# Substitutions in a minibinder against 2-oxo-4-hydroxy-4-carboxy-5-ureidoimidazoline decarboxylase

This site on 2-oxo-4-hydroxy-4-carboxy-5-ureidoimidazoline decarboxylase poses a problem of mixed chemistry. Its helices and loops present nonpolar, polar and charged groups close together, and a binder must fit their shape while making up for the interactions with water that they lose on being covered. The binder examined here is a helical protein of 76 residues. All structures and binding outcomes below come from computation, and none has been measured.

Target sequence: MTAVKTSLELDDQALNKICTSQKWVALVKEKMPFADADALKSAAIAAFTELEEQDWLEAFAGHPMIGDISTLQKKYAQGKSLSEKEQGGVKGASDDTLQQLLSLNKEYVEKFGFIFIVCATNKSADEMLTMLKARINRTREQELQQAAIEQQKISQIRMEAYL

Starting binder sequence: QDSEESRRRRQRILEILIKFLGEQGHDLNPIILAAIILALDKKGKLTEKFFEELMEEFAEKFLDEDEREYFRKLLQ

A model of the two together, with the target as the first chain:
């Protein structure tokens, strides 16, 4: 396929990389082929408007959880004294930020039943921690809406790989 | 071999990967995890063997084939 102004088609693998909601995938597939990138983006936006809570939860479940890397979990368990040692020495703000992000991400899942979703493009760890601290205090209904907004941002970026 | 030069090289490679993942719209959780691995290594908490083991598991669990190929090219 040439890069010059041809119609756009995405296979199931590409669509699932963009969003793991099967309803979203089906709705976008119904509109293929697309005349251009704007047509794809419009169809994606329209498909998101059709999703119900279970479809959004399916989309959110496509994002990997931090707890999926067992080797690092073992290292953190062994490094419990790491926090104690760092209290007595020179300690970068980024280390504290990462520790809080890890802890609050776990708390977020426990509270809301889905992972903390944020489009990370052009955001520092400190900015993401500030967002997480603010969002963990909201209602589940508010967080479903915000996570849907963030999912759409992530999907827009992912679509660019196919344009 | 865990020389200072080797440690700085692997840290620079991971810094490049983190930036790349962010630019590709990758999920926050893998980016945070990679940043934690980098921070631990900068603090001298990881041997080269353990760093490689963590990155191998990270790549397997969180990177797709295109991202893994990019990472392999950085390691060369």
């Amino acid at each position: 396929m040439t890069a010059v102004k041809t119609s756009l088609e995405l296979d199931d693998q590409a669509l699932n990389k963009i969003c793991t909601s099967q309803k979203w995938v089906a709705l976008v597939k119904e509109k293929m082929p697309f005349a251009d990138a704007d047509a794809l983006k419009s169809a994606a936006i329209a498909a998101f408007t059709e999703l119900e809570e279970q479809d959004w939860l399916e989309a959110f479940a496509g994002h990997p959880m931090i707890g999926d890397i067992s080797t690092l979990q073992k290292k953190y368990a062994q490094g419990k004294s790491l926090s104690e040692k760092e209290q007595g020495g020179v300690k970068g703000a980024s280390d504290d930020t990462l520790q809080q992000l890890l802890s609050l991400n776990k708390e977020y899942v426990e509270k809301f039943g889905f992972i903390f979703i944020v489009c990370a493009t052009n955001k520092s760890a400190d900015e993401m921690l500030t967002m997480l601290k603010a969002r963990i205090n909201r209602t589940r209904e508010q967080e479903l809406q915000q996570a849907a907004i963030e999912q759409q941002k992530i999907s827009q970026i992912r679509m660019e790989a196919y344009l | 071999q865990d020389s200072e030069e080797s440690r700085r090289r692997r840290q620079r490679i991971l810094e490049i990967l983190i930036k790349f993942l962010g630019e590709q719209g990758h999920d926050l959780n893998p980016i945070i995890l990679a940043a934690i691995i980098l921070a631990l290594d900068k603090k001298g908490k990881l041997t080269e063997k353990f760093f490689e083991e963590l990155m191998e598991e990270f790549a397997e669990k969180f990177l797709d084939e295109d991202e893994r190929e990019y990472f392999r090219k950085l390691l060369q």

In the starting model, binder helix 2 and the loop before it lie across the site, helix 3 runs along target residues 68 to 75, and salt bridges reach target K17, D95 and R158. Each variant is made from, and compared with, the best design so far. Substitutions always refer to the binder.

(1) D27N gives a large predicted gain. In the loop before helix 2, the original aspartate contacts target H63 and P64, hydrogen bonds to H63 and forms a salt bridge with target R158. The asparagine instead rests against target H63 and I117 and hydrogen bonds to the backbone of target F116 and V118. Binder N29 also gains a hydrogen bond to target N105. An amide can both donate and accept hydrogen bonds, so it probably suits this stretch of backbone better than a carboxylate, which only accepts and is costlier to bury. D27N is carried forward.

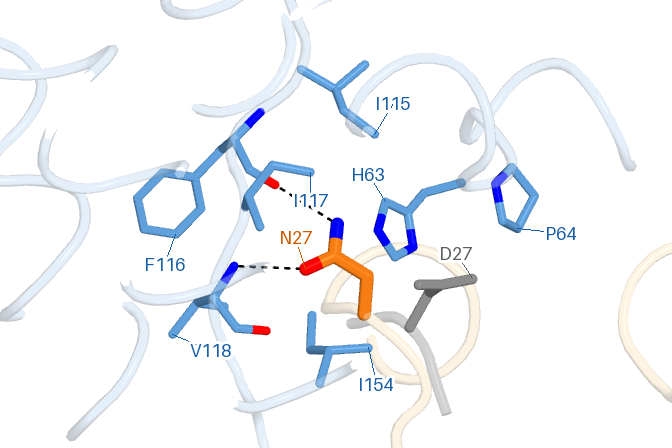
D27N is shown with the old side chain in gray, the new one in orange and target residues, including H63, F116, I117 and V118, in blue. Dashes in these pictures mark polar contacts in a single prediction; the description keeps to bonds found in a majority of the models.

(2) N27M, P30W and K45N together rank far worse. The model cannot place this variant reliably, so its contacts are unknown. Methionine lacks the amide with which binder N27 bonds to the target backbone, and tryptophan is much bulkier than the proline that lies against target P64. Binder K45 has no lasting contact to lose. Either of the first two changes could account for the loss, but neither is tested alone.

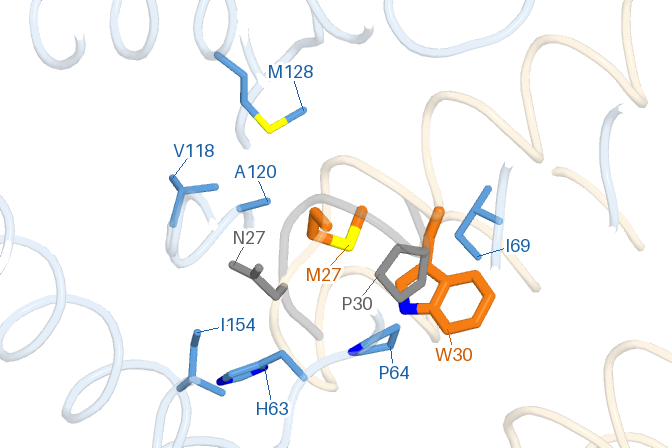
N27M and P30W are shown near target H63, P64, I69 and V118.

(3) E67T is predicted to weaken binding greatly. The glutamate, in binder helix 4, only grazes target K17, and the variant has no dependable bound arrangement. Loss of a negative charge near the lysine, or the lower helix propensity of threonine, may contribute, but so light a contact does not explain so large an effect.

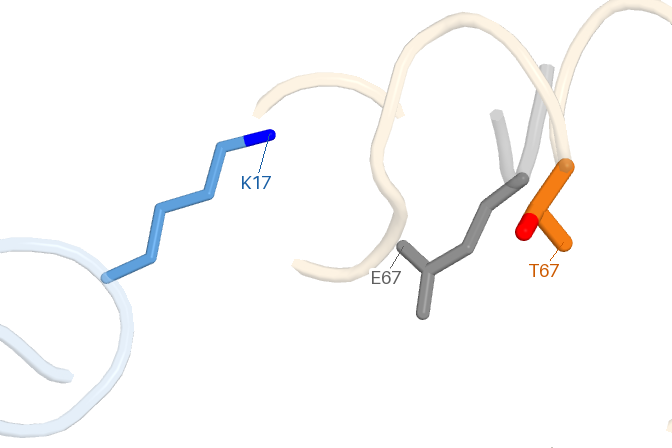
E67T is shown beside target K17.

(4) With N27G, K45L and F62N, the modelled interface deteriorates sharply. Glycine loses the hydrogen bonds to target F116 and V118, leaving only a faint contact with V118. Binder F62 covers target P64, D68 and I69, whereas its replacement reaches only P64. Binder position 45 has no settled contact in either form. The loss plausibly comes from position 27, position 62 or both.

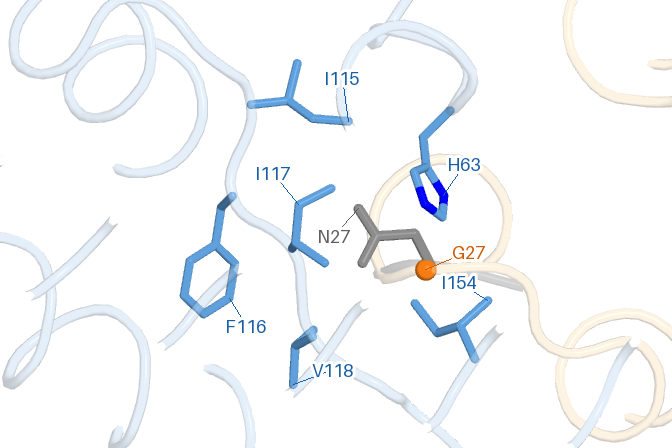
N27G is shown with target H63, F116, I117 and V118.

(5) A35L is predicted to bind better. Both side chains meet target L98 from helix 2, and the larger leucine probably buries more of this nonpolar surface. The backbone of binder K45 also gains a hydrogen bond to target K75. The best design so far now carries D27N and A35L.

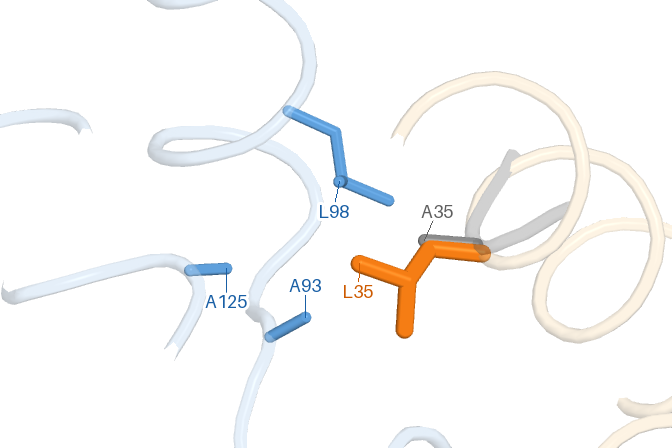
A35L is shown with target A93, L98 and A125.

(6) L28V produces a large predicted loss. The leucine, at the start of helix 2, sits against a hydrophobic patch formed by target F116, V118 and M128. Valine is shorter and branches nearer the backbone, which might alter that fit in this particular sequence. The variant's placement is too uncertain, however, for its contacts to establish a cause.

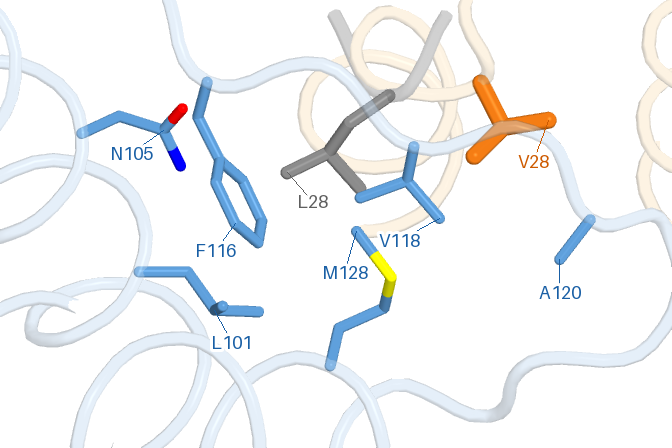
L28V is shown with target F116, V118, A120 and M128.

(7) G25F ranks far worse. The backbone of this loop glycine hydrogen bonds to target R158, and with phenylalanine no trustworthy complex emerges. Glycine takes little room and adopts backbone angles unfavorable to other residues, so an aromatic side chain may crowd or reshape the loop that also holds binder N27.

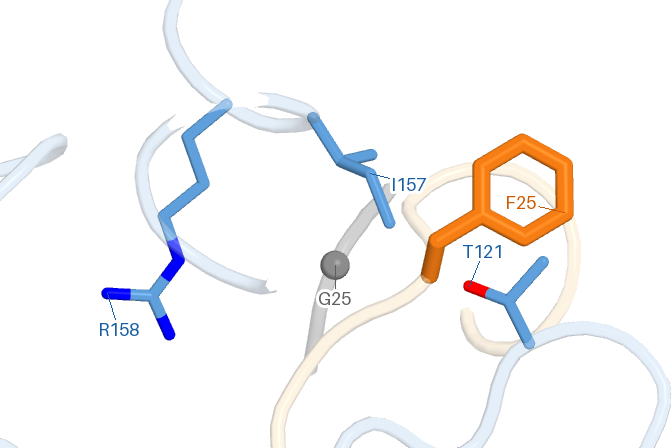
G25F is shown near target T121, I157 and R158.

(8) L35S is predicted to bind much worse. Serine gives up the contact with target L98 and finds no regular partner. Binder I36 also loses contact with target L72, and the hydrogen bond from the binder K45 backbone to target K75 disappears. Together with variant 5, this suggests that a small polar side chain is a poor match for the nonpolar surface facing position 35.

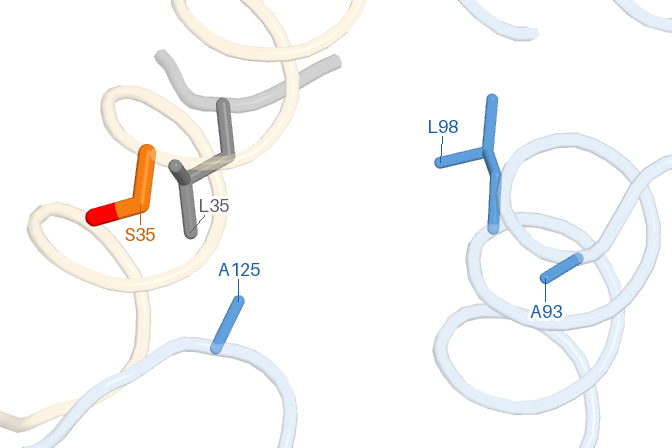
L35S is shown with target A93, L98 and A125.

(9) L28Q, K42R and K43D bring a large predicted loss. Glutamine stays against target F116, V118 and M128 and adds hydrogen bonds to target N105 and the F116 backbone, although these may not repay the burial of an amide in hydrophobic surroundings. K43D removes the salt bridge to target D95 and puts a like charge in its place, while binder position 42 remains disengaged. Binder N29, K45 and F58 lose their respective contacts with target N105, K75 and I69. The share of each substitution cannot be separated.

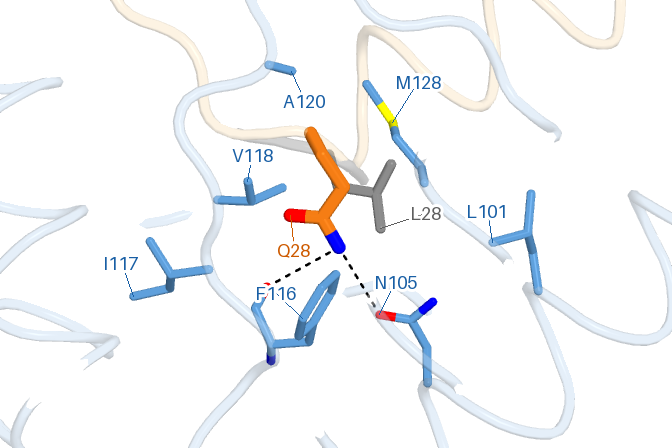
L28Q is shown with target N105, F116, V118 and M128.

(10) With L28V, F50E and Y70K, the modelled interface improves. Valine keeps the leucine's contacts with target F116, V118 and M128 and adds A120. In helix 3, glutamate trades the phenylalanine's contacts with target T71 and K75 for a salt bridge to K75. Neither residue at binder position 70 engages the target consistently. Elsewhere, binder L46 meets target K75 and binder E67 pairs with target K17, while some packing is lost, including that of binder L33 against target I69. Because L28V alone ranks far worse, its effect appears to depend on its companions. The new charge pairs are a plausible source of the gain, though no variant isolates them. All three substitutions are carried forward.

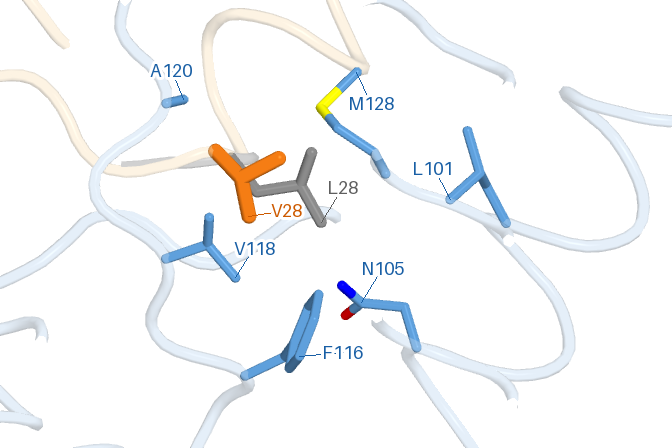
L28V is shown among target L101, F116, V118, A120 and M128.

(11) G22A, N27S and K45E together rank worse. Alanine loses the backbone hydrogen bond that binder G22 makes to target T121. Serine only brushes the target residues around binder position 27 and seems too short to reproduce the bonds to target F116 and V118. New backbone hydrogen bonds from binder E45 to target K75, and from binder H26 to target A120, evidently do not compensate.

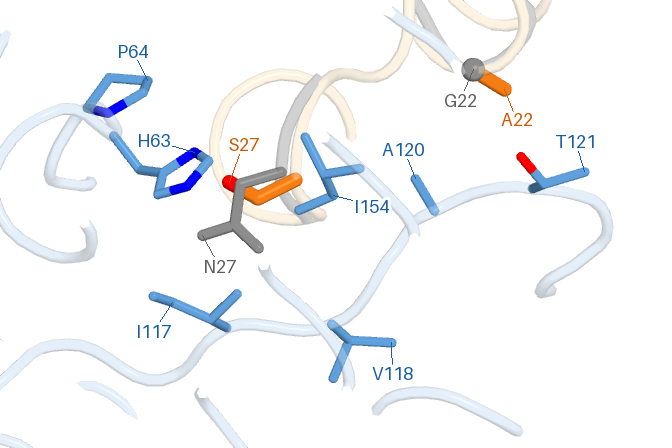
N27S and G22A are shown with target H63, V118, A120 and T121.

(12) G25W, N29T and L35I are predicted to weaken binding substantially. Tryptophan loses the backbone bond to target R158. Threonine lies against target P64 and I69 but lacks the asparagine's hydrogen bonds to target N105 and the P64 backbone. Isoleucine makes firm contact with target L98, which the leucine now meets only lightly. Binder G22 also loses its bond to target T121, and binder N27 loses its hold on target H63 and F116. A disturbed loop would agree with variant 7, but the other substitutions may contribute.

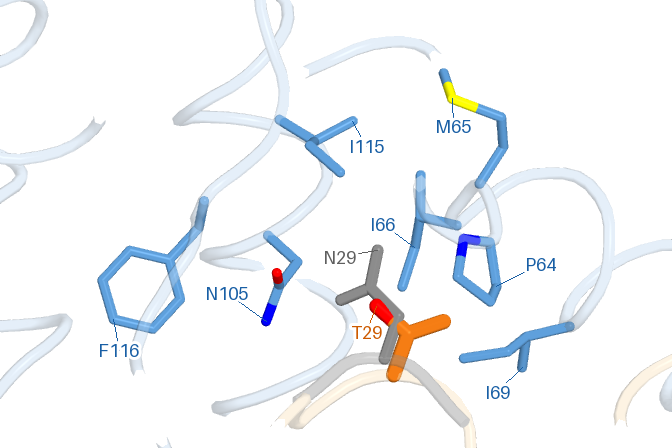
N29T is shown with target P64, I66, I69 and N105.

(13) N27Y leads to a large predicted loss. Tyrosine contacts target H63, P64 and I115 and hydrogen bonds to the P64 backbone, but the bonds to target F116 and V118 are gone. Binder N29 loses its own bond to target P64, binder P30 loses contact with that residue, and binder L33 shifts from target I66 to I69. The ring probably displaces its neighbors as well as failing to replace the amide.

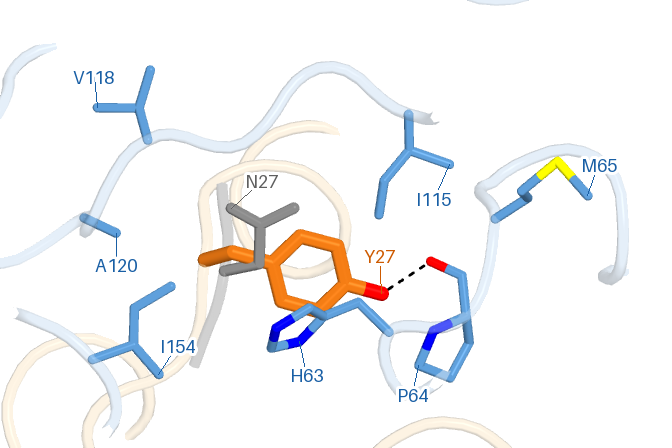
N27Y is shown with target H63, P64, I115 and V118.

(14) The variant with I31K, D64P and E67S is predicted to bind far worse. Binder I31 only skims target A120 and M128, whereas lysine hydrogen bonds to the backbone of target A120 and K123. The other two substitutions each remove a salt bridge to target K17, and binder N27 loses contact with target I154. The lost charge pairs may outweigh the new bonds, although proline could also constrain the loop before helix 4.

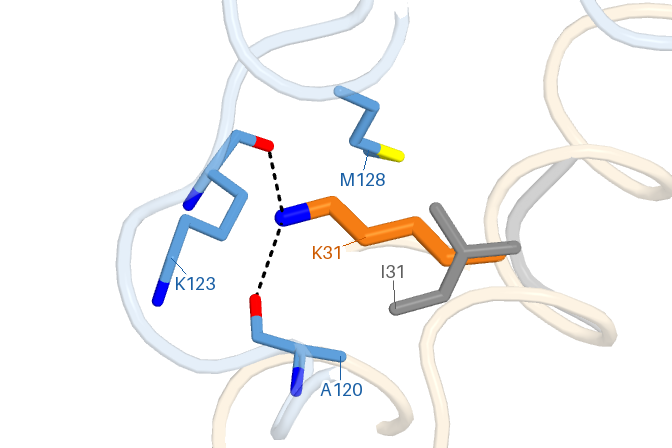
I31K is shown with target A120, K123 and M128.

(15) I32L, L33G and I36V leave predicted binding about unchanged. Binder position 32 keeps target L101 and exchanges I66 for L102. Glycine retains only slight contact with target I66 and L72, and valine keeps target L72 while exchanging L98 and L102 for Y76. This face of helix 2 seems able to redistribute its contacts over a broad nonpolar surface. The substitutions are not carried forward.

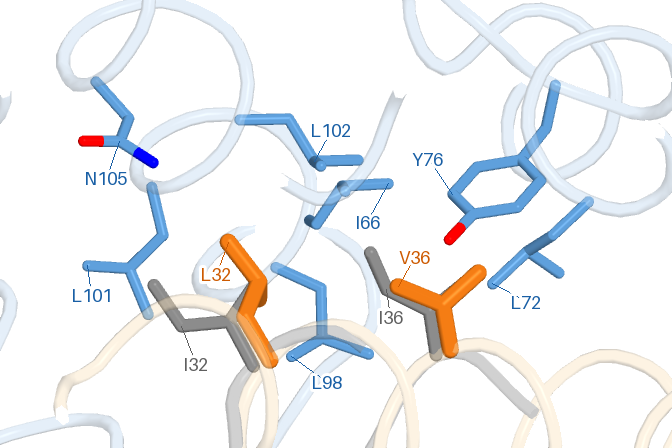
I32L and I36V are shown with target I66, L72, Y76, L98, L101 and L102.

(16) With N27W, K43R and K61H, the modelled interface deteriorates greatly. Arginine preserves the salt bridge to target D95, and histidine keeps contact with target I69 and adds D68. Tryptophan lies against target H63, P64 and I115 without bonding to F116 or V118, and binder N29, P30 and L33 change contacts as they do with N27Y. That resemblance makes N27W the likeliest cause, although it is not isolated here.

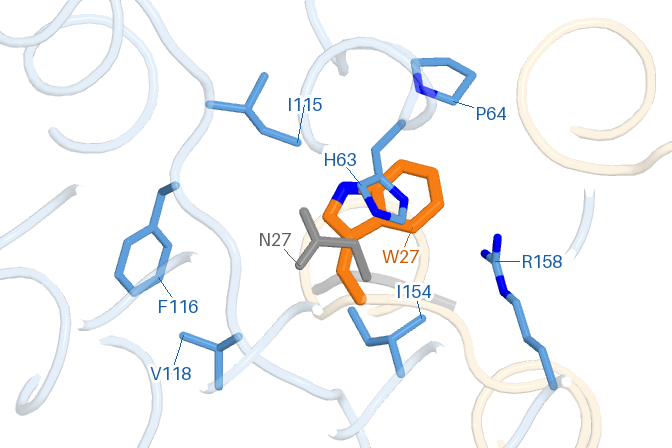
N27W is shown with target H63, P64, I115, F116 and V118.

The best design overall is variant 10, which carries D27N, L28V, A35L, F50E and Y70K. It ranks far better than the start, and its interface is predicted with confidence.

Final binder sequence: QDSEESRRRRQRILEILIKFLGEQGHNVNPIILALIILALDKKGKLTEKEFEELMEEFAEKFLDEDEREKFRKLLQ

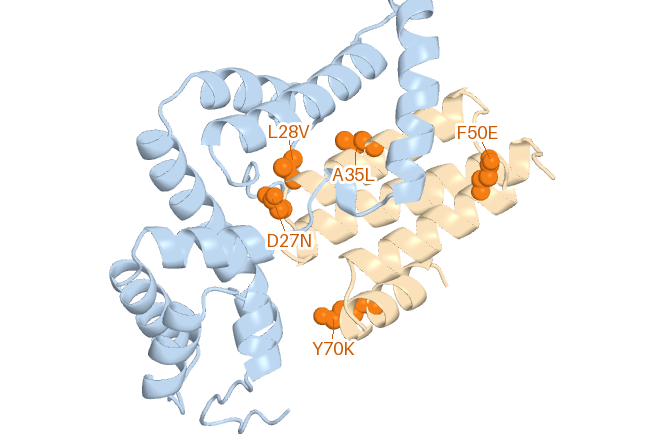
The final complex is shown with the target in pale blue, the binder in pale orange and the side chains that differ from the start as orange spheres.

The predictions most clearly favor asparagine at binder position 27, where a compact amide bonds to the backbone of target F116 and V118. Aspartate and tyrosine rank far below it, and combinations containing other small or bulky residues there also rank worse. Nearby, the favored binder keeps glycine at 25 and, on less direct evidence, G22, N29 and P30.

Along helix 2, the predictions favor aliphatic side chains: leucine at 35 near target L98, and a nonpolar residue at 28 against target F116, V118 and M128, with valine favored only in the company of F50E and Y70K. Binder positions 32, 33 and 36 tolerate some repacking. In helix 3, the favored binder retains nonpolar L54 and F62 and the hydrogen-bonding E57. It also has complementary charges, with a base at 43 for target D95, an acid at 50 for target K75, and acids at 64 and 67 for target K17, although only position 67 is tested alone. The models argue against aromatic residues at 25 or 27, a small polar residue at 35, and combinations that break the charge pairs, even when these add hydrogen bonds elsewhere.